The target was a DUF1508 domain-containing protein from an unclassified Dyadobacter.

Target sequence: MEKFIIKKQANEKLVFELLAGNDQVIITSEEYETRVDSENGILSVQTNSHLHSRYKQMESPEGEHFFILRSSNDKVIAISGLFHTKIELSVRIQIVMEIGRSEEVEDLALH

Starting nanobody, numbered sequentially along the chain: EVQLVESGGGLVQAGGSLRLSCVASGIRLSFAYLAWYRQPPGNERDWVATIDFDGTKYADSVKGRFTVSRDNAKNTLYLQMNSLEPEDTATYYCWDFTHNIWGQGTLVTVSS

In silico complex, binder last:
């Protein structure tokens, strides 16, 4: 199931990830101090992910491909993993555009 | 304002060691893909090493001699350079290629 997951890092800060239906992590957030901030970050992905103009395709020094997702003020709100080809990158962008508005959120930081 | 500032360069004898630092302000290095590059005098910038969320990678010419590390608490990227050779003489740059930000560089001169 496509969903957002909120996770606690070793330093006690929070990140969120967007998972595809096969549990593959597609994008990852920055670190947040509070759950409210992480939830606002998820909302920012939900409001920006259907807009193709908010994606910027980029390349690593080794020629691997990734994208960043930006808000309307050009703040980077999420980054992808690295992909070997532009075709795979384009497919992954399309997946995020399709599922990034998901209202499914699983908070793994709660005990 | 987002900045990357390299330091730690200098003159060193062949076989010696240096540690370079790249301090970031205005961005968190924990939310970035990062690389070290170097530019030998009169030449193009060459890739040295990459650090991402999954690990580190090195150019063949520096494997086993150079080590990249990150201190997220100090928002600093390091390059430990051991067994330096004259061919390592270059200006060394850090690059945040997630946000496309370069540092100003720090010069390393290795004399024989």
């Amino acid at each position: 199931m496509e969903k957002f997951i909120i996770k606690k890092q070793a330093n006690e800060k929070l990140v969120f990830e967007l998972l595809a239906g096969n549990d593959q992590v597609i994008i990852t957030s920055e670190e947040y101090e509070t759950r409210v901030d992480s939830e606002n970050g998820i909302l920012s992905v939900q409001t920006n992910s259907h807009l193709h103009s908010r994606y910027k395709q980029m390349e690593s020094p080794e020629g691997e491909h990734f994208f960043i997702l930006r808000s309307s003020n050009d703040k980077v709100i999420a980054i992808s993993g690295l992909f070997h080809t532009k075709i795979e990158l384009s497919v992954r962008i399309q997946i995020v555009m399709e599922i990034g508005r998901s209202e499914e959120v699983e908070d793994l930081a709660l005990h | 304002e987002v900045q990357l500032v390299e330091s730690g360069g200098g003159l060193v004898q062949a076989g010696g060691s240096l540690r370079l630092s790249c301090v970031a302000s205005g961005i968190r290095l924990s939310f970035a893909y990062l690389a070290w590059y170097r530019q030998p005098p009169g030449n193009e910038r060459d890739w040295v090493a990459t650090i991402d969320f999954d690990g580190t990678k090195y150019a063949d010419s520096v494997k086993g001699r150079f080590t990249v590390s990150r201190d997220n608490a100090k928002n600093t990227l390091y390059l430990q350079m051991n067994s330096l050779e004259p061919e390592d003489t270059a200006t060394y740059y850090c690059w945040d290629f997630t946000h496309n930000i370069w540092g100003q560089g720090t010069l390393v001169t290795v004399s024989s």

All structures and binding effects were predictions from computer models, not measurements.

## Step 1: Y33R/F97W

Y33R/F97W lowered predicted affinity. In CDR1, Tyr33 had packed against target Phe66, Ile79 and Leu82 and hydrogen-bonded to the Ser80 backbone, while CDR3 Phe97 had contacted target Ser60, Pro61 and Phe66. The variant had no reliable pose, and the effects of added charge and a larger ring could not be separated.

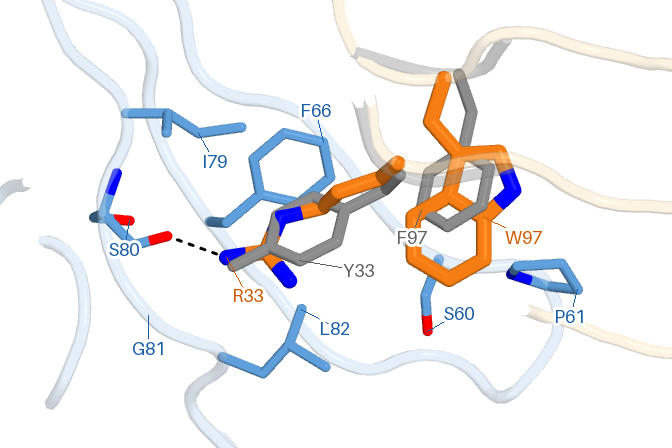
Y33R/F97W near target Pro61, Phe66, Ile79 and Leu82, with old side chains gray, new ones orange and target residues blue. In every panel, a dashed line is a polar contact in that particular model; the text follows the consensus of the predictions, so the two can differ.

## Step 2: F53L

F53L was predicted to be strongly damaging. CDR2 Phe53 had rested against target Ile79, and no dependable pose emerged with leucine. Since leucine is also hydrophobic, the flat aromatic face may have mattered.

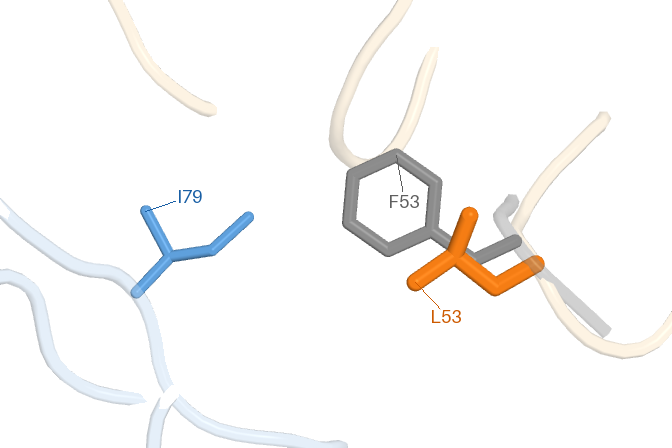
F53L overlaid on the parent pose beside target Ile79.

## Step 3: S30V

Predicted affinity was much lower with S30V. CDR1 Ser30 had only grazed target Glu31, and the variant's placement was uncertain. A branched, nonpolar group may have been a poor neighbor for that acidic loop.

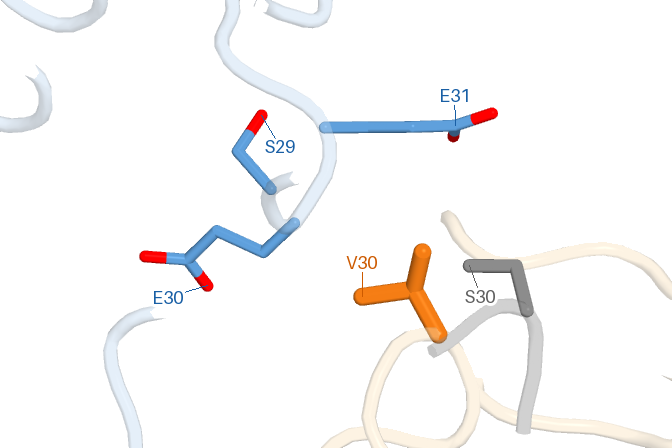
S30V near target Ser29, Glu30 and Glu31.

## Step 4: F31M/D52E

F31M/D52E underperformed badly in silico. CDR1 Phe31 had packed against target Ser29, Glu30 and the stretch from Val76 to Ile79, and CDR2 Asp52 against target Leu82. No convincing pose remained. Losing such a well-connected ring was a plausible cause, although the longer acid could also have contributed.

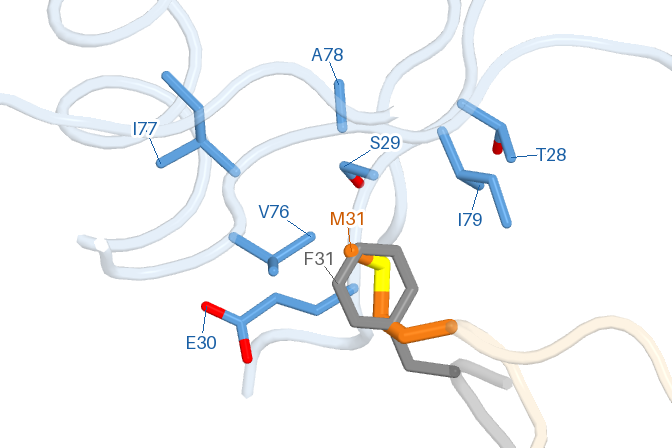
F31M near target Ser29, Glu30 and Val76 to Ile79.

## Step 5: S30G

S30G was computed to be unfavorable. It removed the binder side chain beside target Glu31 and left the binding mode unresolved. Glycine adds no bulk, so a lost hydroxyl or a looser CDR1 was a likelier explanation than crowding.

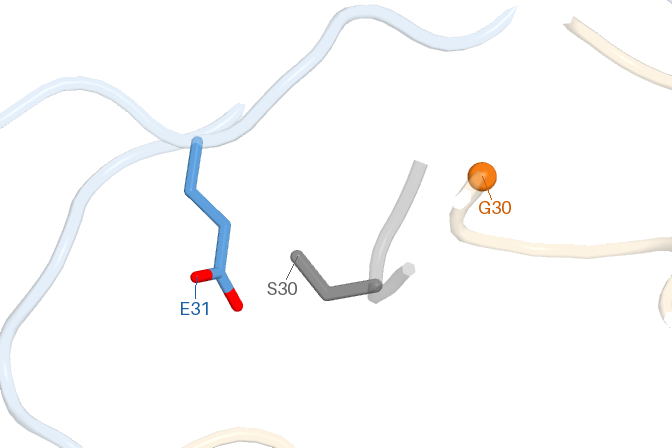
S30G overlaid on the parent pose beside target Glu31.

## Step 6: S30F

S30F sharply reduced predicted affinity. A large ring replaced the binder serine near target Glu31, and the complex could not be modelled reliably. Together with valine and glycine, this suggested a preference for a small polar residue despite its marginal contact.

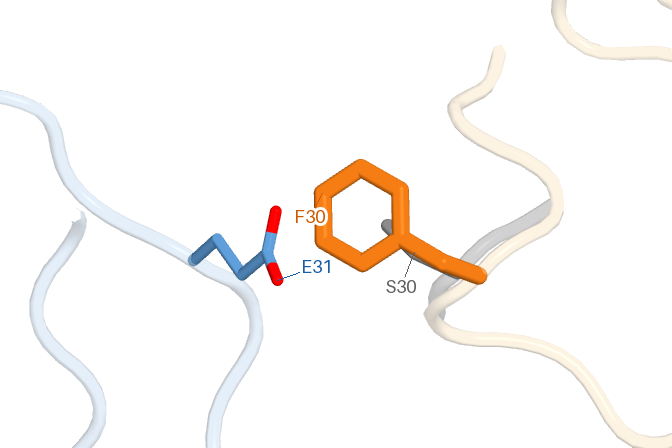
S30F overlaid on the parent pose next to target Glu31.

## Step 7: T50A

T50A was computed to be highly unfavorable. CDR2 Thr50 had both packed against and hydrogen-bonded to target Glu62. Alanine has no hydroxyl to offer a carboxylate, which may explain why no trustworthy pose was found.

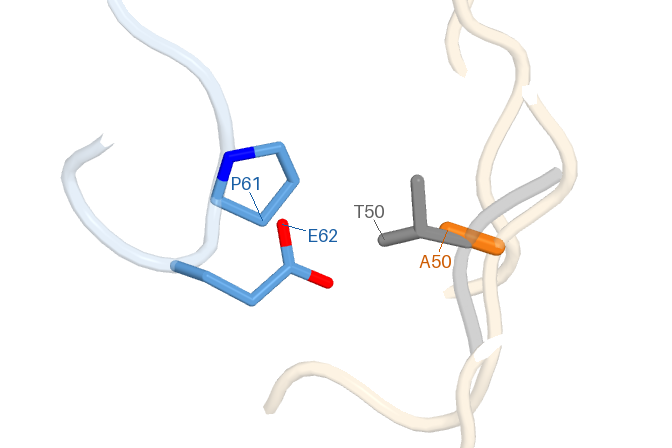
T50A overlaid on the parent pose near target Pro61 and Glu62.

## Step 8: T98K

Predicted affinity fell steeply with T98K. CDR3 Thr98 had lain at the edge of contact with target Met58, Phe66, Ile68 and Ile79. The variant's pose was uncertain, but a long, charged side chain probably suited this hydrophobic patch poorly.

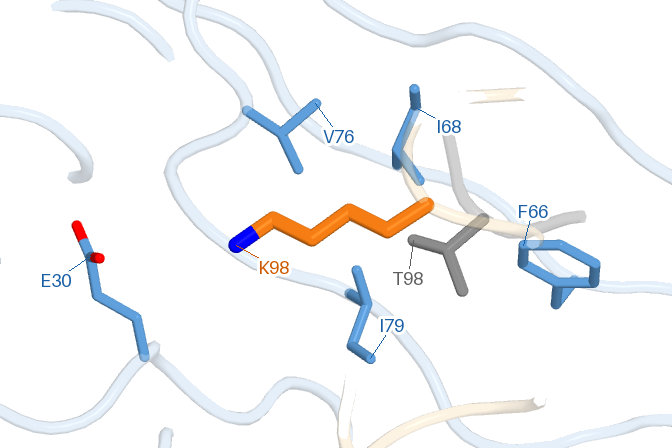
T98K overlaid on the parent pose near target Phe66, Ile68 and Ile79.

## Step 9: Y33F/T50N

Y33F/T50N was predicted to be very damaging and gave no dependable pose. Binder position 33 lost the hydroxyl that could bond to the target Ser80 backbone, while asparagine altered the shape of the binder's polar contact with target Glu62. Either change could have been responsible.

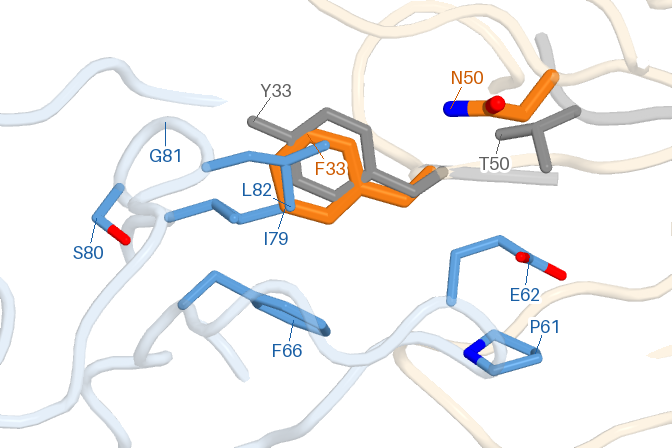
Y33F/T50N near target Glu62, Phe66, Ser80 and Leu82.

## Step 10: Y33R/W95M

Y33R/W95M outperformed the parent sequence in silico and replaced it. Binder Arg33 kept the packing on target Phe66 and Leu82 and the hydrogen bond to the Ser80 backbone, but lost Ile79. In CDR3, Met95 made no persistent contact, whereas Trp95 had packed against target Pro61.

Arginine can both pack through its aliphatic stem and donate hydrogen bonds, which plausibly let it stand in for tyrosine. The contacts did not explain the gain, however, and Y33R had underperformed alongside F97W, so neither change could be credited alone.

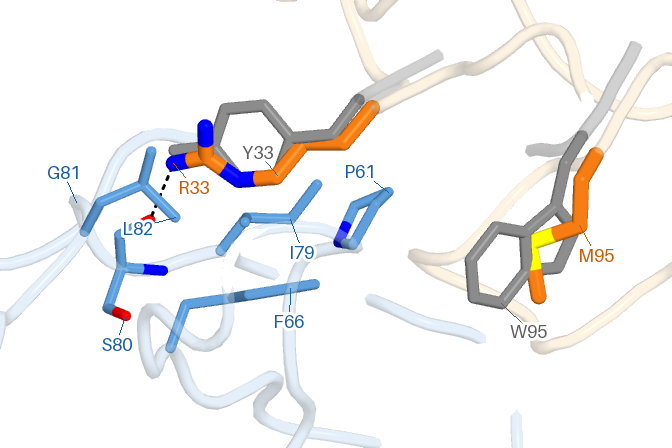
Y33R/W95M near target Pro61, Phe66, Ser80 and Leu82.

## Step 11: A32P

Predicted affinity was higher with A32P, which was carried forward. Neither alanine nor proline at this CDR1 position touched the target consistently, but the pose shifted. Binder Ser30 gained a hydrogen bond to target Glu30 and a backbone-to-backbone bond with Glu31, and binder Phe31 gained packing on target Ile77.

In exchange, binder Arg33 and Trp47 lost contact with target Phe66 and Pro61, respectively, and a salt bridge between binder Lys57 and target Glu64 disappeared. Proline restricts the backbone and may have held CDR1 in a shape suited to the new bonds.

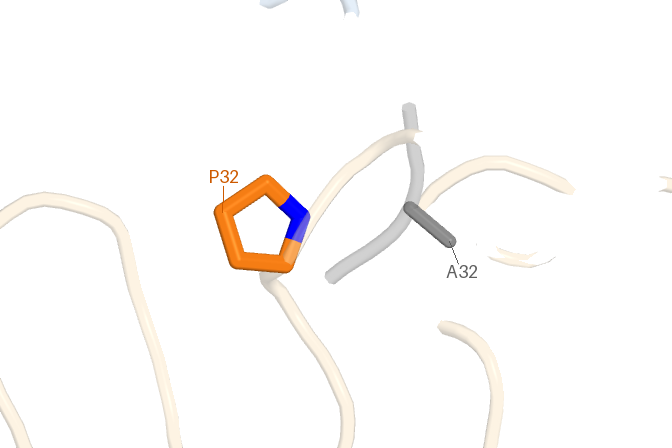
A32P with the old binder overlaid on the new pose, where no target residue is close enough to be drawn.

## Step 12: F31Y/F53H

F31Y/F53H greatly lowered predicted affinity, leaving no reliable pose. Binder Phe31 had covered target Ser29, Glu30 and Val76 to Ile79, and binder Phe53 had contacted target Thr28 and Ile79. Both replacements were more polar, a possible liability around Ile79.

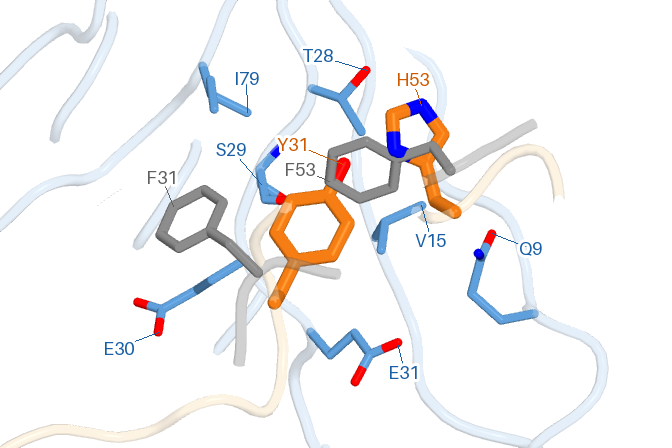
F31Y/F53H overlaid on the parent pose near target Thr28, Glu30 and Ile79.

## Step 13: S30R/F31S

S30R/F31S fell far short of the parent sequence in silico and could not be placed with confidence. It replaced the binder serine bonded to target Glu30 and Glu31 and removed the neighboring ring. Any attraction between arginine and those glutamates was apparently not enough to compensate.

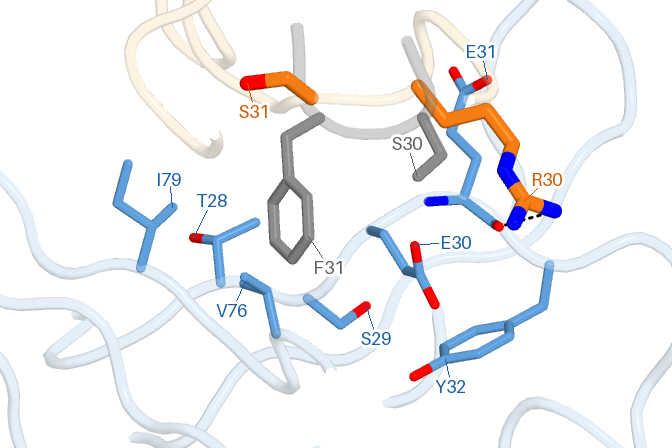
S30R/F31S near target Glu30, Glu31, Val76 and Ile79.

## Step 14: F31Y

F31Y alone was computed to be unfavorable. Binder Tyr31 kept target Glu30 and Val76 and hydrogen-bonded to the Val76 backbone, but lost Ser29, Ile77, Ala78 and Ile79. Binder Pro32 gained target Thr28 and Ile79, while binder Phe53 lost Ile79. The new bond seemingly did not repay the lost packing. The larger drop in step 12 suggested that F53H had added harm of its own.

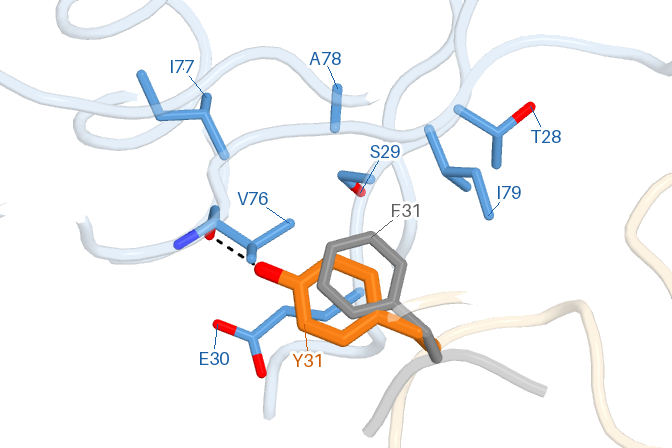
F31Y near target Ser29, Glu30 and Val76 to Ile79.

## Step 15: R33G

R33G was predicted to be severely damaging. Binder Arg33 had packed against target Ile79 and Leu82 and bonded to the Ser80 backbone. Glycine could supply none of these side-chain interactions, which probably accounted for the lack of a well-defined pose.

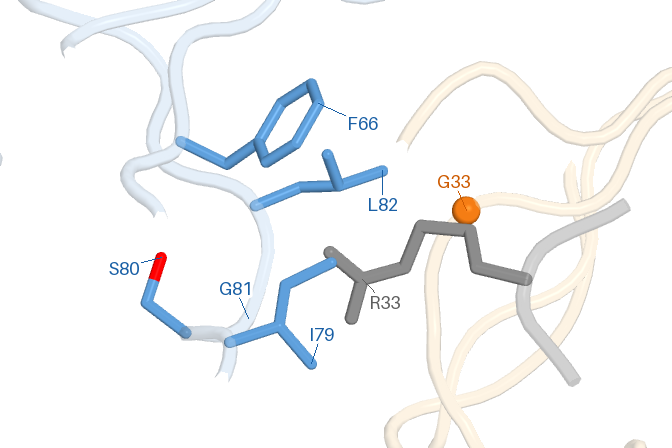
R33G near target Ile79, Ser80 and Leu82.

## Step 16: F97V

F97V was predicted to be advantageous and entered the parent sequence. Binder Val97 retained target Ser60 and Phe66 but gave up Pro61, and binder His99 gained packing on target Val76. The compact side chain may have let CDR3 settle more comfortably against the target.

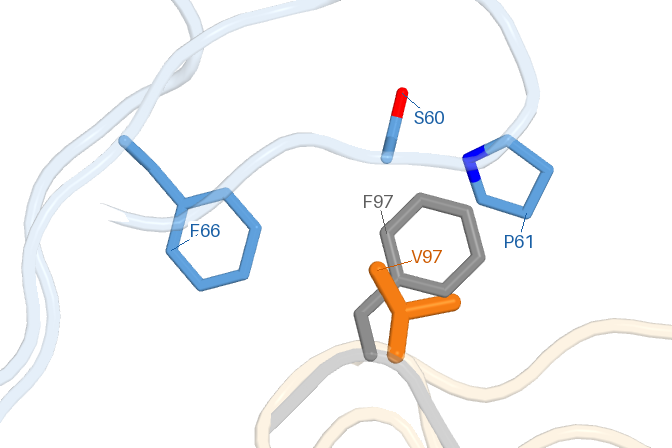
F97V near target Ser60, Pro61 and Phe66.

## Step 17: F31W

With F31W, predicted affinity was far lower. Binder Trp31 contacted the same target residues as phenylalanine, and binder Pro32 gained target Ile79, so the contacts did not explain the loss. The larger ring may have strained a site better fitted to phenylalanine.

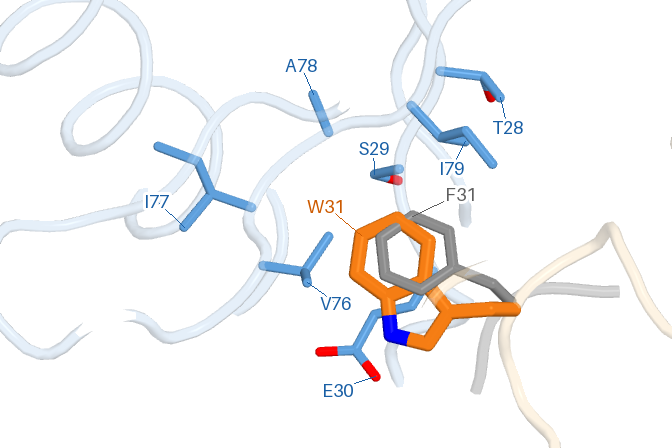
F31W near target Ser29, Glu30 and Val76 to Ile79.

## Step 18: R33Y/V97L

R33Y/V97L underperformed in silico. Binder Tyr33 kept the arginine's contacts and added target Phe66, Gly81 and a hydrogen bond to the Leu82 backbone, while binder Leu97 added target Pro61. Binder Pro32 and Phe53 gained target Ile79 and Ser80, respectively, but binder His99 lost target Val76. That loss was consistent with a preference for a small residue at binder position 97, although neither change was isolated.

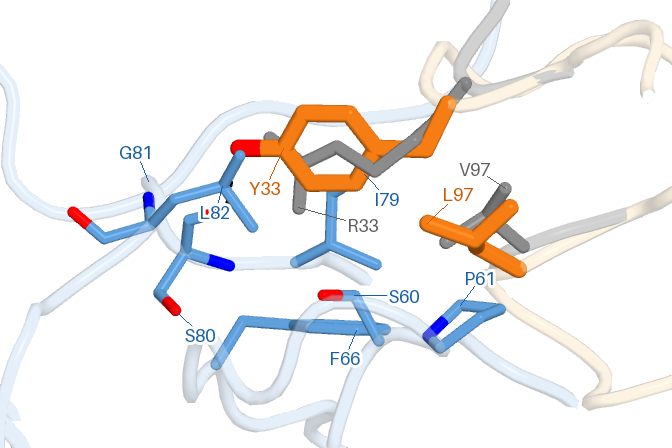
R33Y/V97L near target Pro61, Phe66, Ser80 and Leu82.

## Step 19: P32T

P32T was computed to be strongly unfavorable, with no dependable pose. Binder Pro32 had only brushed target Glu31, so the loss more likely reflected the release of a backbone constraint in CDR1.

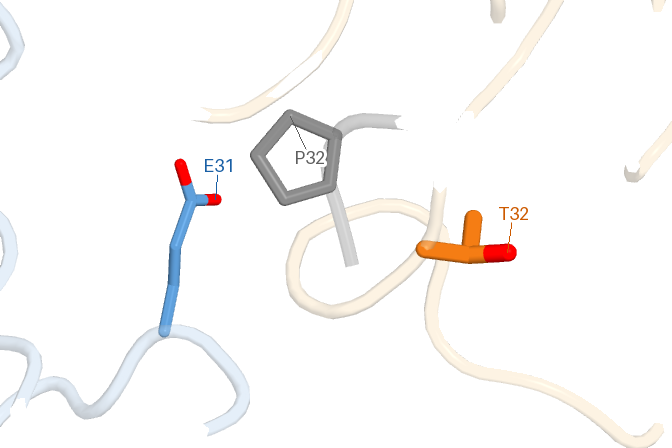
P32T overlaid on the parent pose beside target Glu31.

## Final design and target preferences

The best design came from step 16 and carried A32P/Y33R/W95M/F97V. Its predicted affinity was far higher than that of the starting nanobody, and its interface was modelled with confidence.

Final sequence: EVQLVESGGGLVQAGGSLRLSCVASGIRLSFPRLAWYRQPPGNERDWVATIDFDGTKYADSVKGRFTVSRDNAKNTLYLQMNSLEPEDTATYYCMDVTHNIWGQGTLVTVSS

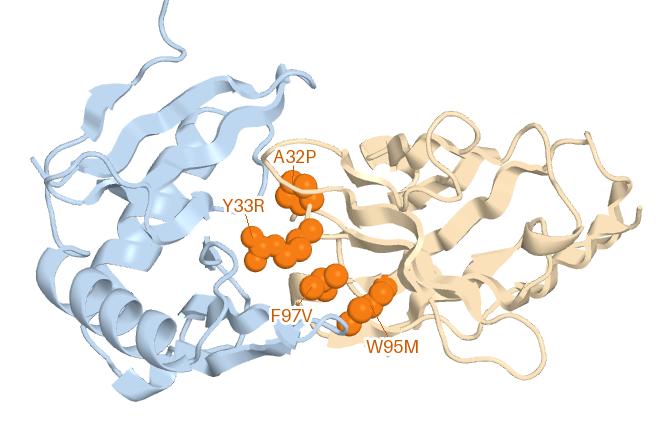
The final complex, with the target pale blue, the binder pale orange and side chains that differ from the start as orange spheres.

The predictions favored an interface centered on CDR1. Binder position 30 called for a small polar serine beside target Glu30 and Glu31, position 31 for phenylalanine against target Val76 to Ile79, and position 32 for a rigid proline. Position 33 suited a long side chain, here arginine, able to pack on target Ile79 and Leu82 and bond to the Ser80 backbone.

Elsewhere in the binder, the models favored Phe53 against target Thr28 and Ile79 and a compact Val97 against target Ser60 and Phe66. Binder Met95 contacted target Pro61 in the final pose, and binder His99 contacted target Val76. Framework contacts, never varied, included Tyr37, Trp47 and Trp102 around target Pro61 and Glu62, and a salt bridge from binder Arg70 to target Glu31.

The predictions argued against replacing binder Ser30, Phe31, Pro32 or Phe53, even with similar residues, and against glycine at 33, alanine at 50 or lysine at 98. Added bulk or extra contacts did not by themselves raise predicted affinity.